User: What surface does this nanobody cover on its target, an XRE family transcriptional regulator from Eubacteriales?

Target: MIELGEKLKALRTENHLRQDQVARLVNVEKSSISMYETGMRQPSYTTLVRLADVFNVTTDYLLGRKNSSPLDLSGLTAAEAEMINQLVASMTDKNRKLEELKR

Starting nanobody: QVQLVESGGGLVQAGGSLRLSCAASGSIFSKYIKGWYRQAPGKQRELVAAILRLGHTSYADSVKGRFTISRDNAKNTVYLQMNSLKPGDTAVYYCNLFRIVLMKLDDYWGQGTQVTVSS

Modelled complex:
């Protein structure tokens, strides 16, 4: 799918990784990475999981399933993660209320 | 702040074996992708082996079948078992931890350990 390929290219280039570096990390040919990025070929299920691992994102994000974030919270303490959850909840609630006021 | 200390290098005859270790300080070792790189004089640093967070391993073609990367998350240590060593494996070997956090590459490198393979 083309949207998957565009996300893969963006993730790779934003982090200054070459196609051959990514290919080696997930154990495919460099040409396979190029084909994934252009949408000419789809990664296998196992390769998709490895790509998600390399870029530290969920497979849901790569596949465009629901409104997932590529944000990596794994380096946070439990208290820090809870603060982020509360901030997200507060901003989400504020945005919902703003939409209601438009009506 | 992660510090990496490599050990296990040295001089070995061709056909011999060495086991490199890289001990990391810090509590988030399991969150990084672990890699071993090497650099011979006059050459660019190359990836030798990597182990992803979910356990998938990959190797450079030149070492496939001879080298094995492994990790022990409880000991914050990554290993490289090097068997059937060849003179062409002579290089400084570097341990690397990396991950992408908030769309930013976060990585650490050891100081390197010399491996010399004599014929």
């Amino acid at each position: 799918m083309i949207e998957l390929g565009e996300k893969l290219k963006a993730l790779r280039t934003e982090n200054h990784l070459r196609q051959d570096q990514v290919a080696r990390l997930v154990n495919v040919e460099k040409s396979s990475i190029s084909m994934y990025e252009t949408g000419m070929r789809q990664p296998s299920y196992t390769t998709l999981v490895r790509l998600a691992d390399v870029f530290n994102v969920t497979t849901d994000y790569l596949l465009g399933r629901k409104n997932s974030s590529p944000l990596d919270l794994s380096g946070l303490t439990a208290a820090e993660a809870e603060m982020i959850n509360q901030l997200v909840a507060s901003m989400t609630d504020k945005n919902r209320k703003l939409e209601e006021l438009k009506r | 702040q992660v510090q990496l200390v490599e050990s296990g290098g040295g001089l070995v005859q061709a056909g011999g074996s060495l086991r490199l270790s890289c001990a990391a300080s810090g509590s988030i070792f399991s969150k990084y992708i672990k890699g071993w790189y090497r650099q011979a004089p006059g050459k660019q640093r190359e990836l030798v082996a990597a182990i992803l967070r979910l356990g998938h391993t990959s190797y450079a073609d030149s070492v496939k079948g001879r080298f094995t990367i492994s990790r022990d998350n409880a000991k914050n240590t990554v290993y490289l078992q090097m068997n059937s060593l060849k003179p062409g494996d002579t290089a400084v070997y570097y341990c690397n931890l990396f991950r992408i956090v908030l769309m930013k590459l976060d990585d650490y490198w050891g100081q390197g350990t010399q491996v010399t393979v004599s014929s």

Expert: It covers a largely helical patch where the target's hydrophobic Leu25, Val54 and Phe55 lie among the polar Asn15, Arg24, Arg50, Asp53 and Asn56. Numbering is sequential along each chain, without an antibody scheme. All structures and effects on binding here are computed predictions, not measurements.

User: In which direction do the binder mutations arginine 53 to histidine, histidine 56 to tyrosine, isoleucine 100 to asparagine and valine 101 to lysine push binding?

Expert: Sharply downward, as predicted, with no reliable pose. In CDR2, binder Arg53 forms a salt bridge with target Asp53, which a shorter, mostly neutral histidine probably cannot keep. Any of the four could contribute.

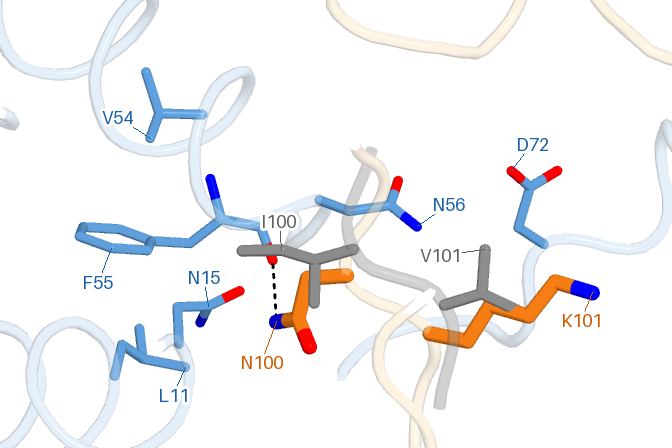
Isoleucine 100 to asparagine and valine 101 to lysine near target Asn15, Phe55 and Asp72, with old side chains gray, new ones orange and target residues blue. Here and below, any dashes link polar atoms that lie close in one sampled model; a bond that most other predictions lack is treated as absent in the text.

User: Arginine 53 to lysine, phenylalanine 98 to methionine, isoleucine 100 to glutamine: good idea or bad?

Expert: Bad; predicted binding plummets, and the placement is uncertain. In CDR3, binder Phe98 rests on target Leu25, and Ile100 on target Asn15 and Phe55. Flexible methionine and polar glutamine may fit these spots poorly.

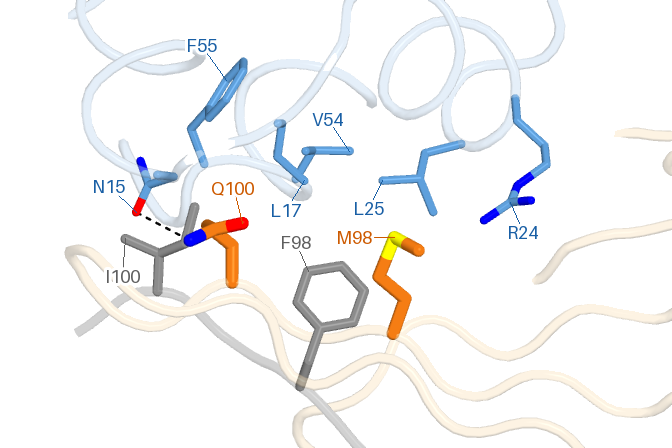
Isoleucine 100 to glutamine and phenylalanine 98 to methionine near target Leu25 and Phe55.

User: Can you tell me whether leucine 54 to proline with serine 58 to isoleucine improves or worsens binding?

Expert: It worsens predicted binding greatly, leaving no convincing complex. Binder Leu54 hydrogen-bonds through its backbone to target Asp53, and binder Ser58 bonds to target Arg24's backbone. Proline lacks an amide hydrogen and isoleucine a hydroxyl, so both bonds may suffer.

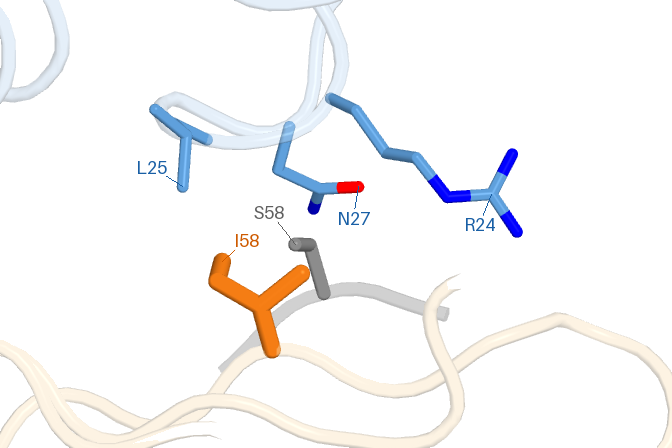
Serine 58 to isoleucine near target Arg24 and Leu25.

User: If the binder carried leucine 52 to lysine, histidine 56 to leucine, phenylalanine 98 to leucine and leucine 102 to alanine, would binding get stronger?

Expert: No, it is expected to weaken severely, with no settled pose. Binder Leu52 lies against target Arg50, Asp53 and Val54, where lysine might bury a charge. Leucine also cannot reproduce binder His56's hydrogen bond to target Arg50.

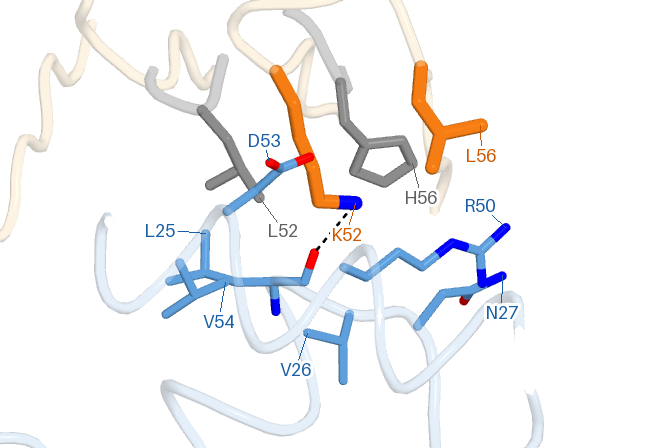
Leucine 52 to lysine and histidine 56 to leucine near target Arg50 and Val54.

User: Does the variant with isoleucine 33 to serine and isoleucine 100 to tyrosine lose affinity?

Expert: Yes, predicted affinity falls. In CDR1, binder Ser33 gives up isoleucine's contact with target Val54. Binder Tyr100 keeps target Asn15 and Phe55 and reaches Leu17 and Val54, but loses the backbone bond to Asn56. Binder Arg53 also sheds contacts, so the larger ring may shift the fit.

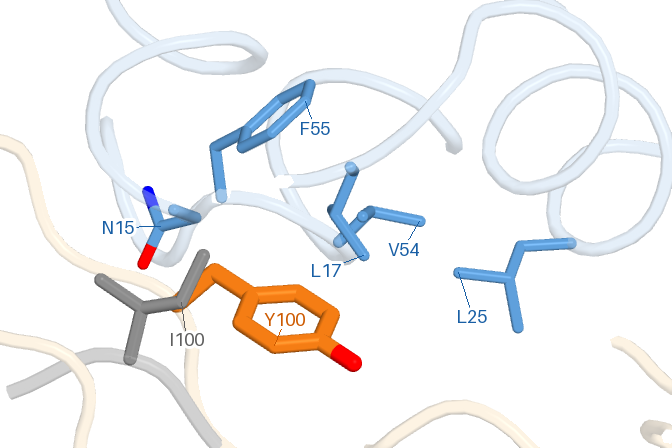
Isoleucine 100 to tyrosine near target Asn15, Leu17 and Phe55.

User: Which way do serine 58 to aspartate, isoleucine 100 to proline, leucine 102 to tyrosine and leucine 105 to alanine push binding?

Expert: Far downward in the prediction, which yields no trustworthy arrangement. Proline may disrupt binder Ile100's backbone bond to target Asn56, and aspartate cannot ordinarily donate serine's bond to target Arg24's backbone.

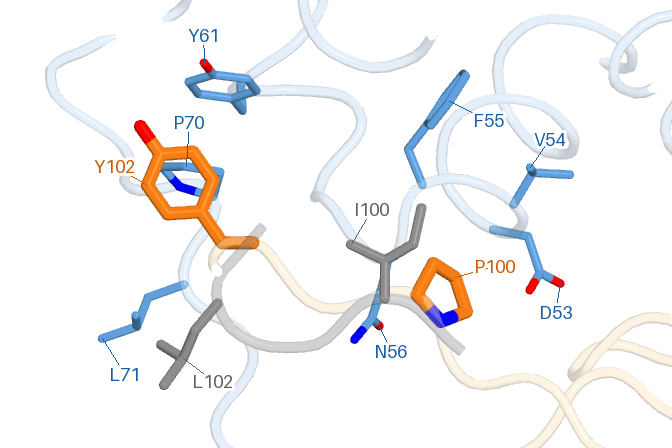
Isoleucine 100 to proline and leucine 102 to tyrosine, overlaid on the earlier pose, near target Phe55, Asn56 and Leu71.

User: Arginine 53 to histidine, serine 58 to isoleucine, arginine 99 to phenylalanine, valine 101 to histidine: good or bad for binding?

Expert: Bad; computed binding drops steeply, and docking is unresolved. Binder Arg99 and Val101 only graze the target, so the likelier costs are Arg53's salt bridge and Ser58's hydroxyl.

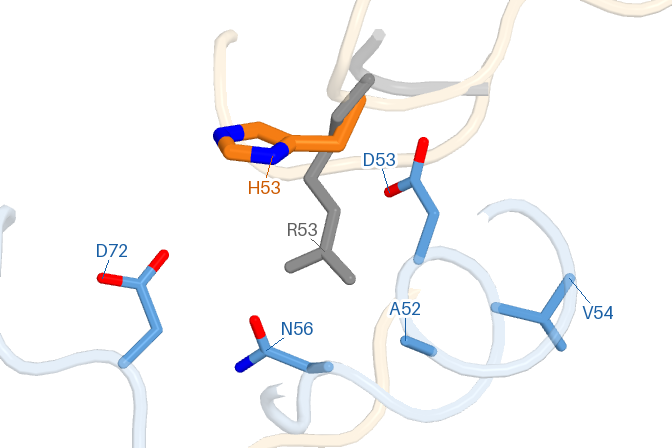
Arginine 53 to histidine near target Asp53 and Asn56.

User: Do lysine 31 to arginine, arginine 53 to lysine, leucine 54 to phenylalanine and arginine 99 to lysine improve or worsen binding?

Expert: They worsen it greatly in the model, leaving the pose in doubt. Charge is conserved, but lysine may not match binder Arg53's hydrogen bonding around target Asp53. The neighboring phenylalanine could also crowd the loop.

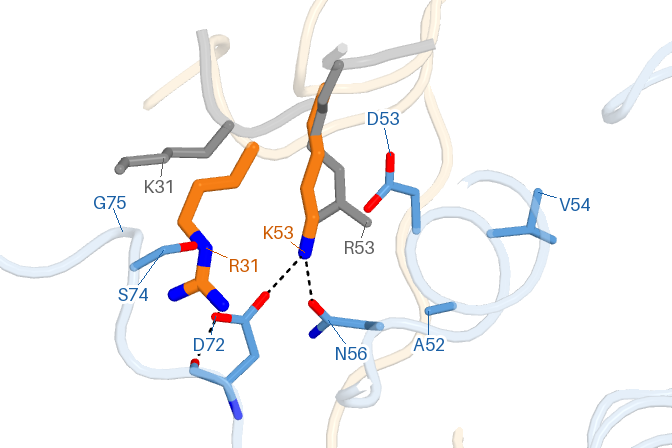
Arginine 53 to lysine and lysine 31 to arginine near target Asp53 and Ser74.

User: With leucine 54 to glycine and histidine 56 to tyrosine, would binding get stronger?

Expert: Yes, it is predicted to strengthen. Binder Gly54 keeps the backbone bond to target Asp53, which needs no side chain. Binder Tyr56 trades histidine's hydrogen bond to target Arg50 for one to Asn27, and lies against Val26, Asn27 and Arg50. That broader coverage may explain the gain, though glycine could contribute. This variant becomes the parent sequence.

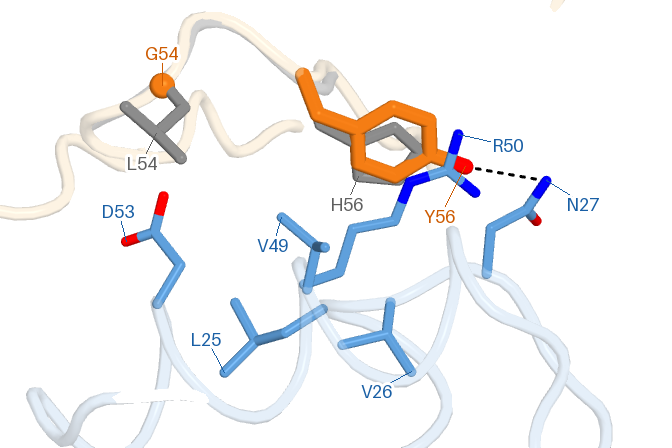
Histidine 56 to tyrosine and leucine 54 to glycine near target Asn27, Arg50 and Asp53.

User: Does the variant with tyrosine 56 to phenylalanine, tyrosine 59 to glycine and isoleucine 100 to glutamate lose affinity?

Expert: Yes, predicted affinity collapses, with no dependable pose. Phenylalanine lacks the hydroxyl for bonding to target Asn27, glycine may loosen binder Tyr59's backbone bond to target Arg24, and glutamate brings charge toward target Phe55.

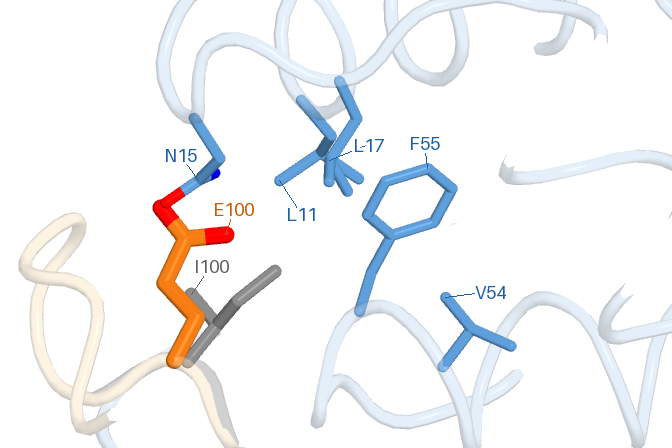
Isoleucine 100 to glutamate, overlaid on the earlier pose, near target Asn15 and Phe55.

User: Where do tyrosine 56 to lysine and phenylalanine 98 to valine push binding?

Expert: Steeply downward, by prediction, and the complex is ill defined. Lysine replaces a ring with positive charge beside target Arg50, while valine may be too short to reach target Leu25.

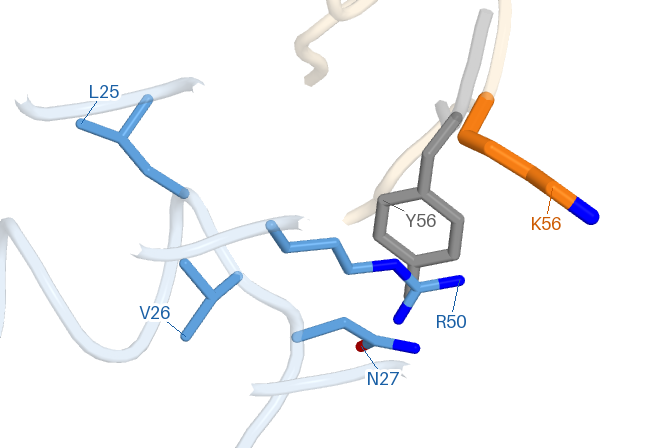
Tyrosine 56 to lysine near target Asn27 and Arg50.

User: Leucine 52 to phenylalanine, arginine 99 to lysine, valine 101 to isoleucine: good idea or bad?

Expert: Bad; expected binding falls heavily, without a credible placement. Of these binder residues, only Leu52 steadily touches the target, so its spot against target Val54 may be too tight for a ring.

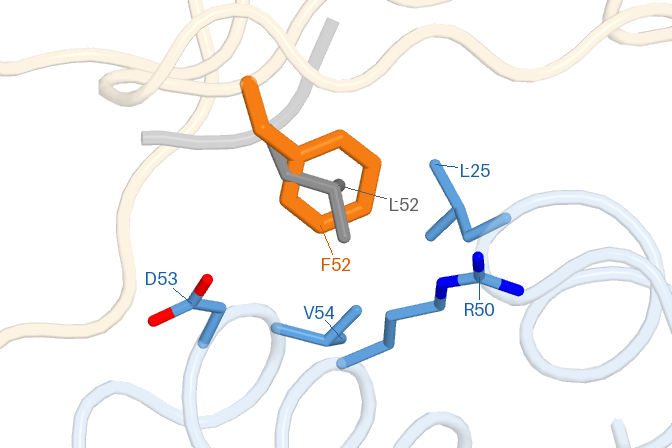
Leucine 52 to phenylalanine near target Arg50, Asp53 and Val54.

User: Can you tell me whether isoleucine 28 to glycine, isoleucine 33 to valine, lysine 104 to arginine and leucine 105 to arginine improve or worsen binding?

Expert: They improve predicted binding. Binder Leu105 only brushes target Asn15, whereas Arg105 hydrogen-bonds to target His16's backbone and lies along Leu17. That plausibly outweighs lost contacts with target Val54 and Arg24, although no mutation is isolated. All four join the parent sequence.

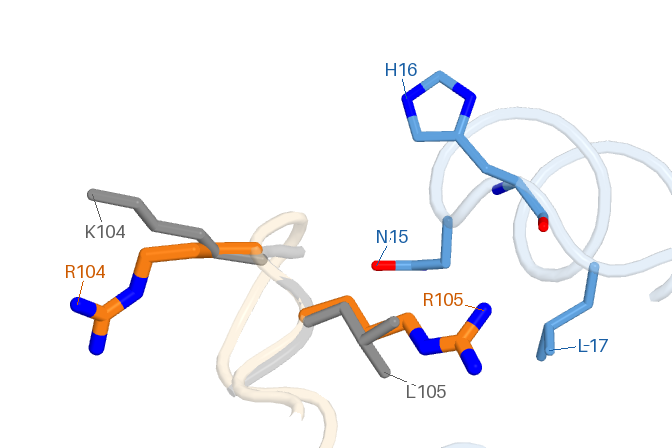
Leucine 105 to arginine and lysine 104 to arginine near target Asn15, His16 and Leu17.

User: If the binder carried lysine 31 to glutamine, leucine 102 to glutamine and methionine 103 to glycine, would binding strengthen?

Expert: Yes, modelled binding gets stronger. Binder Gln31 makes no lasting contact, Gln102 lets go of target Leu71, and Gly103 loses methionine's packing against target Leu11 and Glu14. The contacts do not explain the gain. All three carry forward.

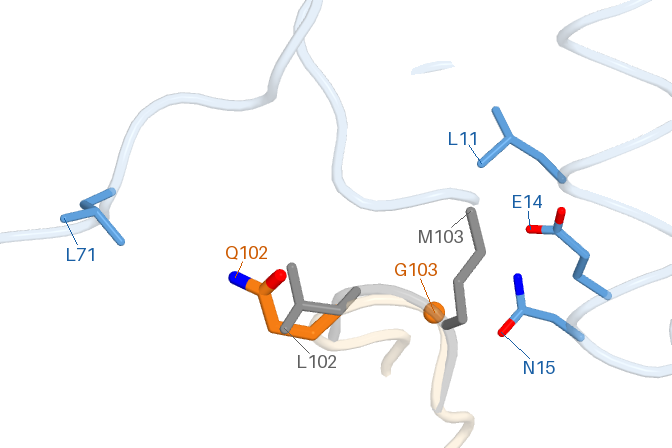
Methionine 103 to glycine and leucine 102 to glutamine near target Leu11, Glu14 and Leu71.

User: Does the variant with serine 58 to glycine and arginine 105 to isoleucine lose affinity?

Expert: Yes, much predicted affinity is lost, and the pose is unclear. Both mutations remove side chains that bond to the target's backbone: binder Ser58 at Arg24 and Leu25, and binder Arg105 at His16.

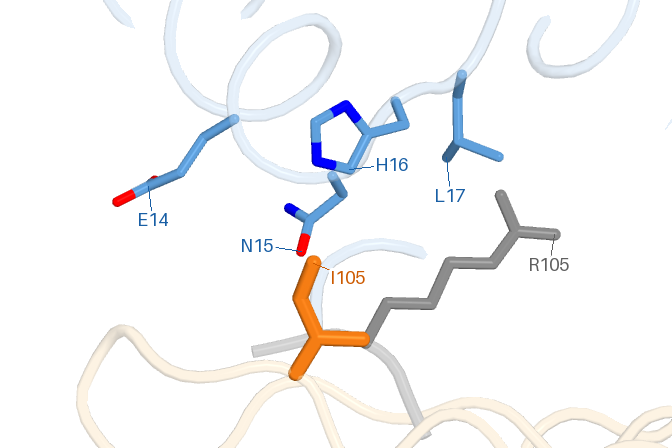
Arginine 105 to isoleucine near target His16 and Leu17.

User: In which direction do arginine 53 to proline, glycine 54 to tyrosine, tyrosine 56 to glutamate and isoleucine 100 to valine push binding?

Expert: Strongly downward, as computed, with no firm placement. Proline removes the salt bridge to target Asp53, glutamate drops the ring covering target Val26, and valine offers target Phe55 less surface. Their separate effects are unknown.

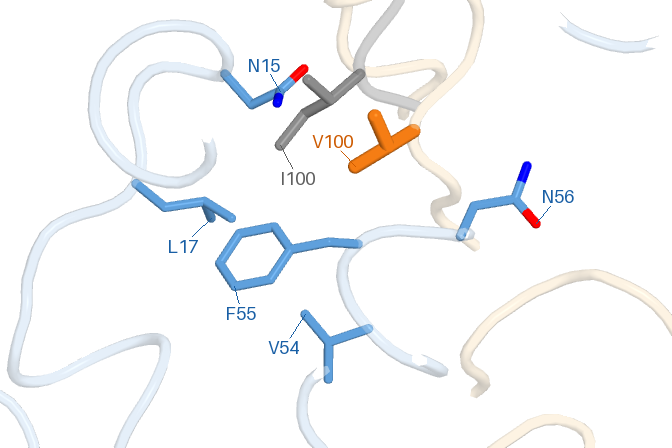
Isoleucine 100 to valine near target Asn15 and Phe55.

User: Which design comes out best, and what does this target want?

Expert: The variant that adds Gln31, Gln102 and Gly103 is best, with a confidently modelled interface and far better predicted binding than the start.

Final nanobody: QVQLVESGGGLVQAGGSLRLSCAASGSGFSQYVKGWYRQAPGKQRELVAAILRGGYTSYADSVKGRFTISRDNAKNTVYLQMNSLKPGDTAVYYCNLFRIVQGRRDDYWGQGTQVTVSS

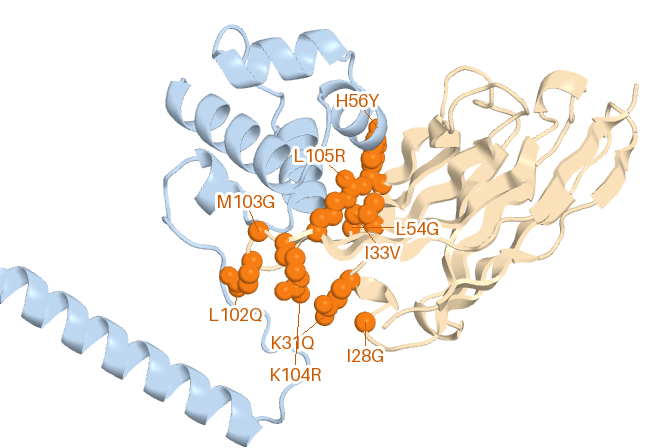
The final complex, with the target pale blue, the binder pale orange and side chains differing from the start as orange spheres.

The predictions favor a CDR2 with leucine at 52 against target Val54, arginine at 53 pairing with target Asp53, glycine at 54, tyrosine at 56 spanning target Val26, Asn27 and Arg50, and serine at 58 bonding to the backbone of target Arg24 and Leu25. In CDR3, they favor phenylalanine at 98 on target Leu25, isoleucine at 100 on target Phe55, and arginine at 105 reaching target His16 and Leu17.

They disfavor replacing binder Arg53, even with lysine, removing Ser58's hydroxyl, putting proline where the backbone bonds to the target, and adding charge or bulk at binder positions 52 and 100. Because every variant combines mutations, each of these preferences is an inference.